# Interface variants of a minibinder against a fibronectin type-III domain-containing protein

The target was a fibronectin type-III domain-containing protein from Actinomycetes.

Target sequence: MSGARRALAAAVLAAAALAGCSSPQPAARSAEPAPSSATGTRLTATLTSPVDATLRWTGTEPGAAGRIVEFATAPEGPYTILEYVPLGRTSYRHPDLMPRTPFYYRVRPYYGPASRPVEVRLPKGDFTAKEQKSDHEWAPPRTLRQTAVRTGSVKDAATASAATPTGLKATVMHANGIRFTWTDHASDEQGYLLEDRPQGGDRFRPVAVLDPDINSFGLITLENEKRATYRVRAFSYGKGSNVVHLKTGSAPER

Starting binder sequence: MIEEVKDYLKKNQTNHLVNEKEFKEFLKKYTKDELEKIKLYLKKQGFDVSYAYKIVKIFLEEM

In silico complex, binder last:
């Protein structure tokens, strides 16, 4: 049962980044620098079974917040995002593919500044039947009216800090509901990421992807997601990797 | 199978919420392959079913 679990989250060692791409980022680890046009990502892919693919990549993306892994069944797309992955990750497993089918893969960096984080603590338990029935107009993504101008560019290194979302506020709505609002300063973002760092965790990870101009969103949490720190990131995608083509083999016996 | 999930959510989801334990119980009748397809279907449906999507995702990880 190759790839049946998300065990691929246990990424292989960062030492696999042997690509020979120049590294513009010394030991400083500038996680939030302005975007740059530095060296890109070089992608390879192999079939690890007739219907399971493993992607691997090398190279540096100075200033990137992370990468997206995408696939299509035609070379020109449309491409579907499989996952937003942290910048240190260098592989991805795409299991249980349709047999005898061409697959095209690319990996793109994404860039943009994140807000100051906020901590949230939810009540114990789960929402009640009454809470489920109550108005949840706070939850769908929305563009609420704001007075701040949207002049910061997430695509321009000189102005990227001006695109930082500000005024992030988290309001506890019920045991499984958090309303987030912020001020949008970006002129050219391709979306917003809501990111969390659960209590005891060491890194932020995306938990929601939102359309451009969104400045209000309600996160519905699982019963055991009671404490976490949150931030929002205005982002855009950078130049993609080479496109890798492979064709799956015969179906497993059925 | 996708129609069964659509019908389940029509009946049991209100204000973007569905009971996590009950929905997981319903999902037990599907194979891993079917659950992957359900997950992709729900991911495409947007915010309204994002909680249900999250539950399917966790259910798969627990298998």
């Amino acid at each position: 049962m190759s790839g049946a679990r998300r065990a691929l989250a246990a990424a292989v060692l960062a030492a696999a980044a042997l690509a020979g791409c120049s590294s513009p980022q010394p030991a400083a680890r500038s996680a939030e620098p302005a975007p740059s046009s530095a060296t890109g990502t070089r992608l390879t892919a192999t079939l690890t079974s007739p219907v399971d693919a493993t992607l691997r990549w090398t190279g540096t993306e100075p200033g990137a917040a992370g990468r997206i892994v995408e696939f299509a069944t035609a070379p020109e797309g449309p491409y579907t995002i499989l996952e937003y992955v942290p910048l240190g990750r260098t592989s991805y497993r795409h299991p249980d593919l349709m047999p005898r089918t061409p697959f095209y893969y690319r990996v793109r960096p994404y860039y943009g500044p994140a807000s100051r984080p906020v901590e949230v603590r939810l009540p114990k338990g789960d929402f009640t039947a009454k809470e489920q029935k109550s108005d949840h107009e706070w939850a769908p993504p929305r563009t609420l009216r704001q007075t701040a101008v949207r002049t910061g560019s997430v695509k321009d290194a000189a102005t990227a800090s001006a695109a930082t979302p500000t005024g992030l506020k988290a309001t506890v709505m019920h045991a499984n509901g958090i309303r987030f609002t912020w001020t949008d300063h970006a002129s050219d973002e391709q979306g917003y990421l809501l990111e969390d760092r659960p209590q005891g965790g060491d890194r932020f990870r995306p938990v929601a992807v939102l359309d451009p101009d969104i400045n209000s969103f309600g996160l519905i949490t699982l019963e055991n997601e009671k404490r976490a720190t949150y931030r929002v990131r205005a982002f855009s995608y950078g130049k993609g990797s080479n496109v890798v083509h492979l064709k799956t083999g015969s179906a497993p016996e059925r | 199978m996708i129609e069964e999930v659509k019908d389940y959510l029509k009946k049991n989801q209100t204000n973007h919420l569905v009971n996590e334990k009950e929905f997981k119980e319903f999902l037990k009748k599907y194979t891993k392959d079917e659950l992957e397809k359900i997950k992709l279907y729900l991911k495409k449906q947007g915010f309204d079913v994002s909680y249900a999507y999250k539950i399917v995702k966790i259910f798969l990880e627990e298998m």

All structures and binding changes described here were computed predictions, and none was measured in the lab.

## Helix 4 and the loop leading into it

The binder change L60->R underperformed the starting design, which served as the baseline, by a wide margin in silico. L60, in helix 4, had no persistent contact with the target, and the variant could not be placed reliably. The contacts did not explain the loss, though a charge here may have disturbed the binder's own packing.

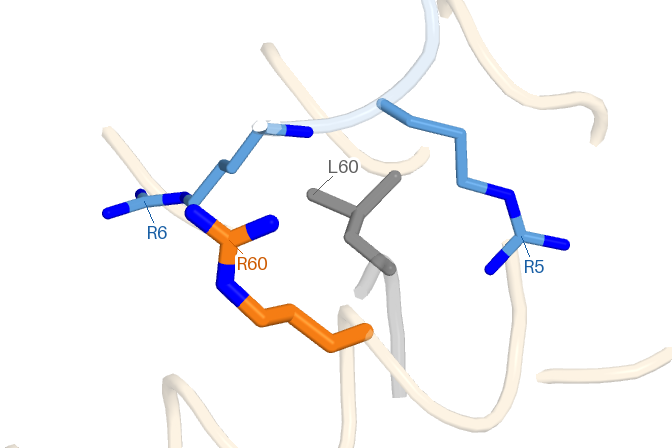
L60->R is overlaid on the baseline pose, with the old side chain in gray, the new one in orange and target R5 and R6 in blue. Each close-up shows one of several predicted models, with close polar atoms joined by dashes; a bond that most other predictions lack is treated as absent in the text.

K54->G, in the same helix, also underperformed heavily. The lysine had rested against target L222 and formed a salt bridge with target E225. Glycine can do neither and tends to loosen helices, which may be why no dependable binding mode emerged.

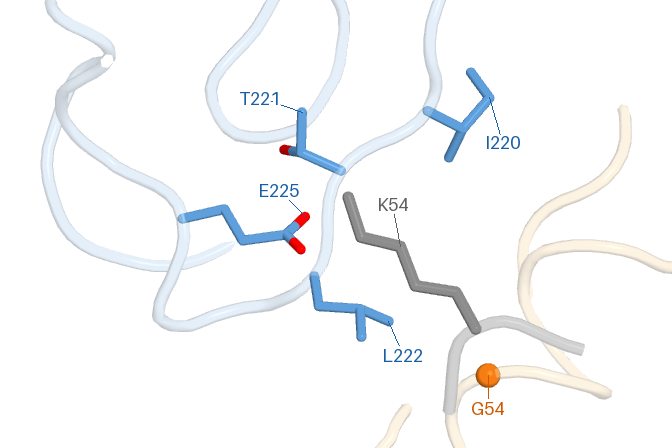
K54->G is shown with target I220, T221, L222 and E225.

With F47->A, the binder fell far below the baseline. From the loop before helix 4, the phenylalanine had packed against target A139, P140, P141 and F217. The variant's placement was uncertain, and a methyl group was probably too small to cover this nonpolar patch.

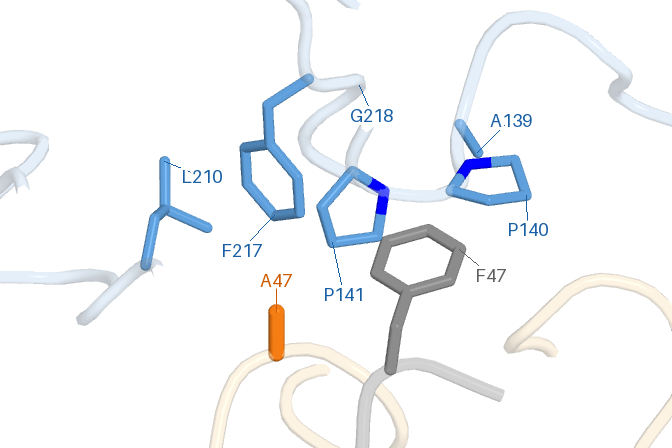
F47->A is shown with target A139, P140, P141 and F217.

The pair G46->S/M63->R underperformed sharply in silico. Neither loop residue had made lasting contact with the target, and the variant had no trustworthy pose, so the contacts offered no explanation. Glycine may have allowed a backbone turn that positioned binder F47, but the two changes were not separated.

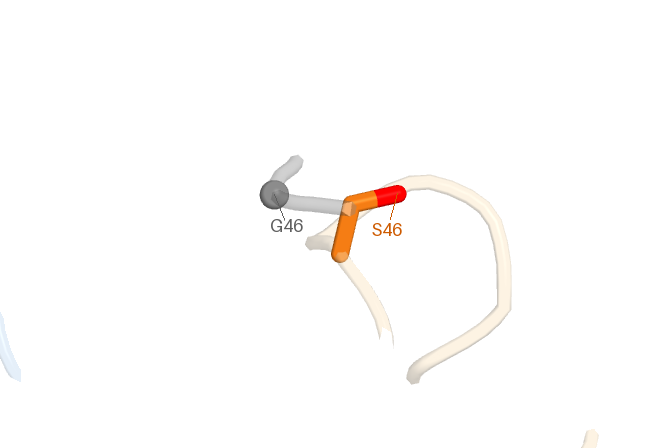
G46->S is shown with no target residue near enough to be drawn.

## Contacts around target L222 and H136

E20->L, in binder helix 2, underperformed the baseline. The glutamate had hydrogen-bonded to the backbone of target E223, despite lying near that residue's negative charge. The leucine variant was not placed with confidence. Losing the hydrogen bond plausibly cost more than relieving the repulsion gained.

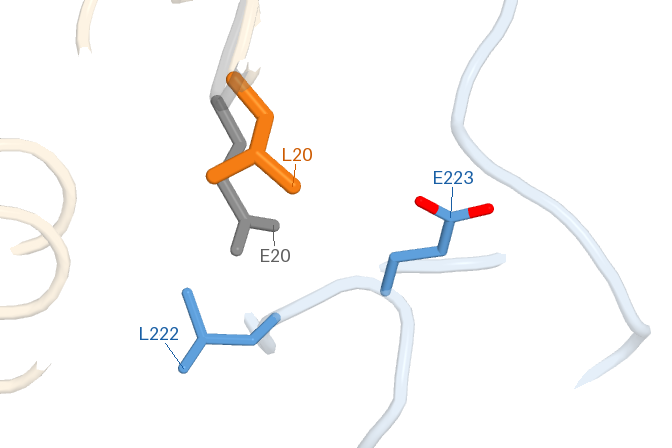
E20->L is overlaid on the baseline pose beside target L222 and E223.

L17->N/Y51->F underperformed by a large margin. Binder L17, in a loop, had nestled among target F127, Q132, H136 and I220, with its backbone hydrogen-bonded to Q132. Binder Y51, in helix 4, had lain against target I220 and L222. No reliable complex was predicted for the variant. A polar asparagine in that largely nonpolar site seemed the likelier cause, although neither change was tested alone.

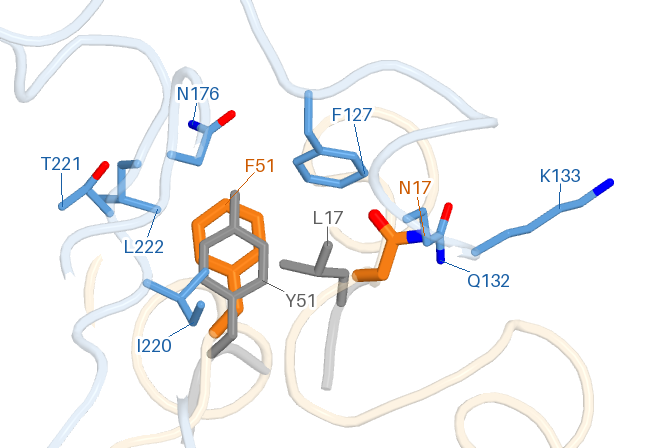
L17->N/Y51->F is overlaid on the baseline pose with target F127, Q132, I220 and L222.

Combining D33->E/I58->W left the binder far behind the baseline. D33, in helix 3, had sat near the like charge of target D96, while I58, in helix 4, had touched target L222. Glutamate kept the negative charge, and tryptophan may have been too bulky. With paired changes and an uncertain pose, the cause remained open.

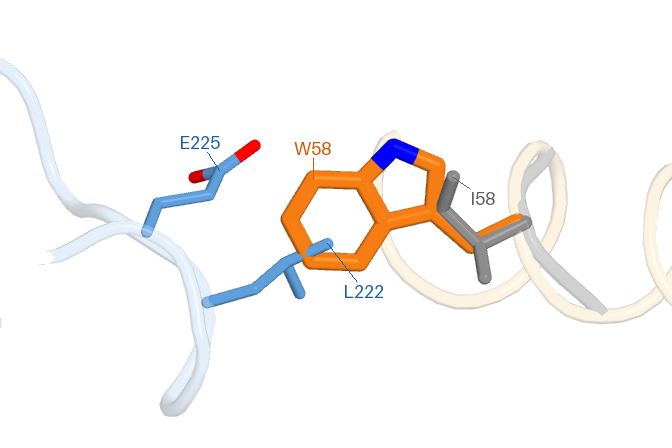
I58->W is overlaid on the baseline pose near target L222 and E225.

F47->R underperformed severely in silico. It put a charged group where the ring had met target A139, P140, P141 and F217, and the prediction settled on no convincing arrangement. Together with the alanine result, this suggested that the patch needed a side chain that was nonpolar as well as large.

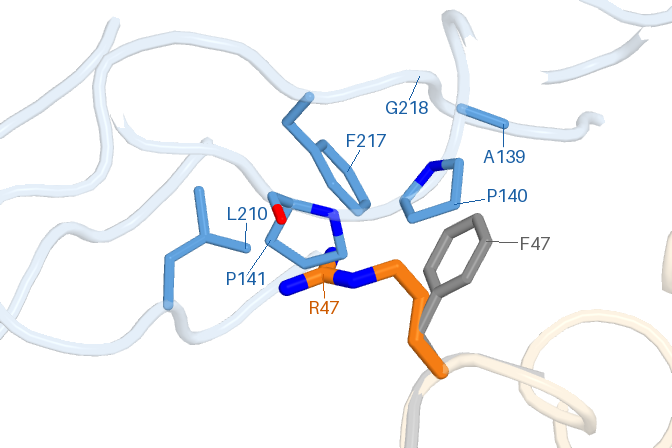
F47->R is overlaid on the baseline pose with target A139, P140, P141 and F217.

The loop change N15->Q underperformed the baseline. The asparagine had hydrogen-bonded to the backbone of target Q132, K133 and S134 and leaned on target H136. The variant's contacts could not be read reliably. Glutamine carries the same amide one carbon farther out, so the fit probably depended on reach.

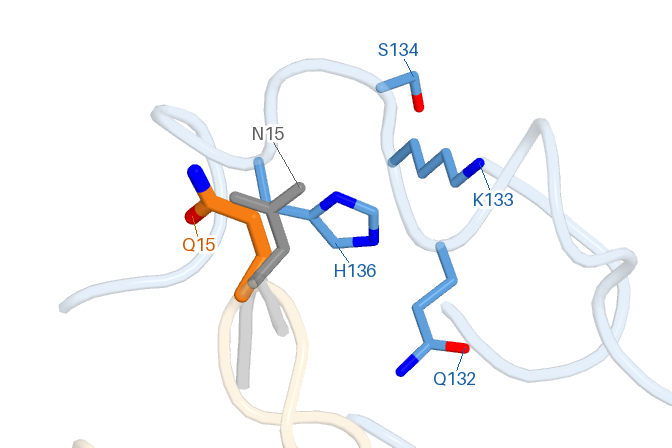
N15->Q is overlaid on the baseline pose beside target Q132, K133, S134 and H136.

In the same loop, N15->R/L17->F underperformed greatly, and its position on the target was unresolved. Arginine may have broken the asparagine's hydrogen bonds to the target backbone, and phenylalanine may have crowded the leucine's site by target F127 and I220. Either could account for the loss. The starting design remained the baseline.

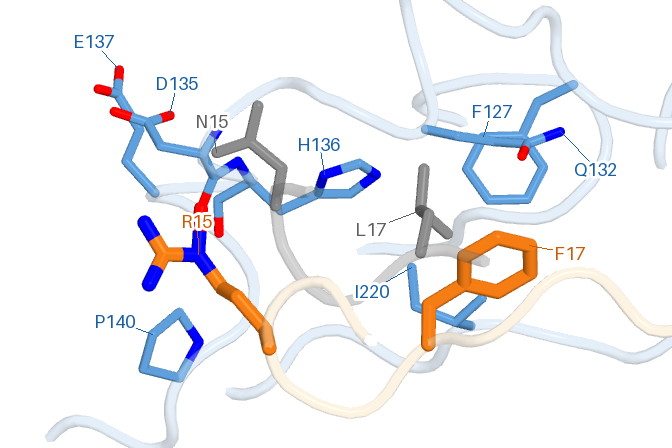
N15->R/L17->F is shown with target F127, Q132, H136 and I220.

## Helix 4 against the target's I220 strand

K54->R outperformed the baseline by a wide margin in silico. Arginine kept the lysine's contact with target L222 and its salt bridge to target E225. It also reached target V207 and L219 and hydrogen-bonded to the backbone of target I220. Its greater length and broad guanidinium group probably let it bridge these partners, consistent with the loss seen for glycine.

The binder also shifted on the target. Binder E20 now touched target L222, and binder D33 gained a salt bridge with target R93 while approaching the like charge of target D52. K54->R was carried forward as the new baseline.

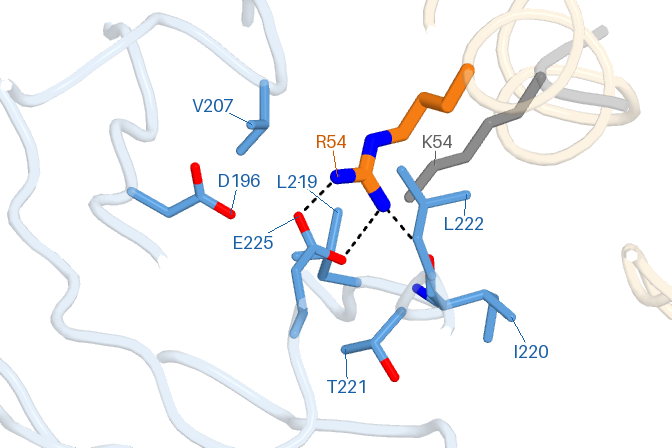
K54->R is shown with target V207, L219, I220, L222 and E225.

## Helix 3 near target R93

Against that baseline, D33->F underperformed heavily. The ring still lay against target R93, but the salt bridge was gone. Binder E36 also lost contact with target P95, as did binder L40 with target L82. The charge pair may therefore have helped seat helix 3, and the aspartate was kept.

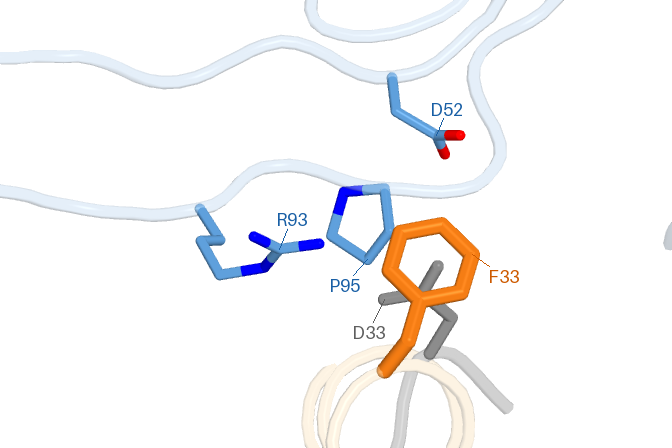
D33->F is shown with target D52, R93 and P95.

## The target's H136 and T221 loops

The double change H16->Y/Y51->F outperformed the baseline in silico. Binder H16, in a loop, had only grazed target H136 and P140, whereas tyrosine packed against both and against target A139. Binder F51 kept the contacts that Y51 had made with target I220, T221 and L222, but gave up a hydrogen bond to the T221 backbone.

Fuller packing by the larger ring at position 16 was a plausible source of the gain, though no variant isolated it. The result also showed that F51 was tolerated in this setting, which fitted the earlier suspicion of L17->N. Both changes joined the baseline.

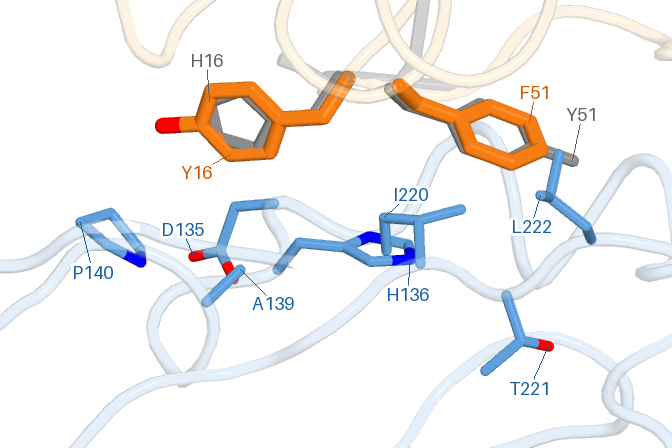
H16->Y/Y51->F is shown with target H136, A139, P140, I220, T221 and L222.

## Helix 3 against the target's L82 strand

With K43->F, the binder outperformed the updated baseline. The lysine had only brushed target I81 and L82, while phenylalanine packed against both and reached target Y84. An aromatic ring probably suited this hydrophobic stretch better than a flexible, charged chain. The gain came even though binder K39 now lay near the like charge of target R89, and the change was retained.

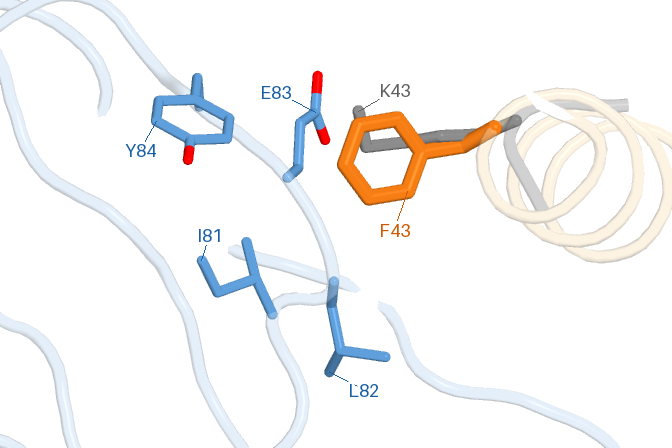
K43->F is shown with target I81, L82, E83 and Y84.

## Helix 2 beside target E223

E20->Y underperformed that baseline by a large margin in silico. Tyrosine lay against target L222 and E223 but lacked the glutamate's hydrogen bond to the E223 backbone. Elsewhere, binder N15 lost its packing with target H136, binder Y16 lost target A139, and the binder L17 backbone no longer bonded to target Q132. As with leucine, removing the charge repulsion did not pay, which suggested that the glutamate's hydrogen bond helped orient the binder. E20 was kept.

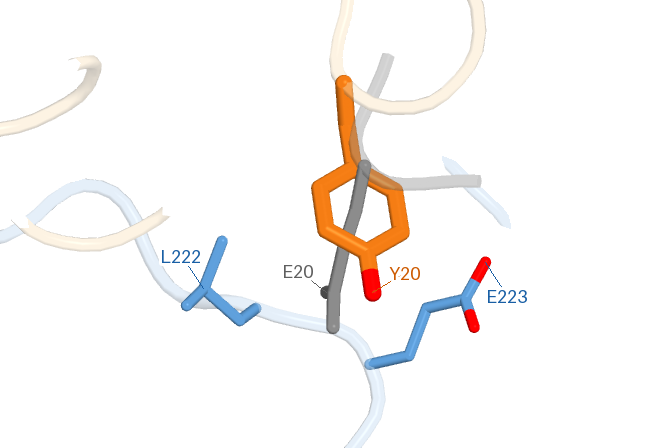
E20->Y is shown with target L222 and E223.

## The whole interface

The best design carried H16->Y/K43->F/Y51->F/K54->R. It far outperformed the starting design in silico, and its interface was predicted with confidence.

Final binder sequence: MIEEVKDYLKKNQTNYLVNEKEFKEFLKKYTKDELEKIKLYLFKQGFDVSFAYRIVKIFLEEM

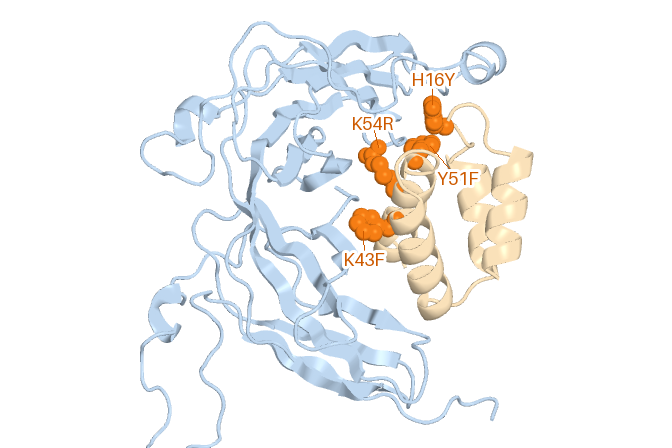
The final complex is shown with the target in pale blue, the binder in pale orange and the side chains that differ from the start as orange spheres.

The predictions favored aromatic binder side chains on the target's nonpolar patches: F47 against A139, P140, P141 and F217, and F43 against I81, L82 and Y84. Binder Y16 and F51 were favored as a pair. At binder position 54 the preference was for arginine, which combined packing, a backbone hydrogen bond and a salt bridge to target E225. Binder L17 and I58 supplied aliphatic packing, although they were only ever changed alongside other residues.

The predictions also favored keeping particular polar groups on the binder: the short amide of N15 and the carboxylate of E20 against the target backbone, and D33 opposite target R93. They argued against trading those acids for hydrophobic or aromatic side chains, lengthening N15, shrinking or charging F47, or placing glycine at position 54. Residues without lasting target contacts also called for caution, since L60->R and G46->S/M63->R both sharply lowered predicted binding.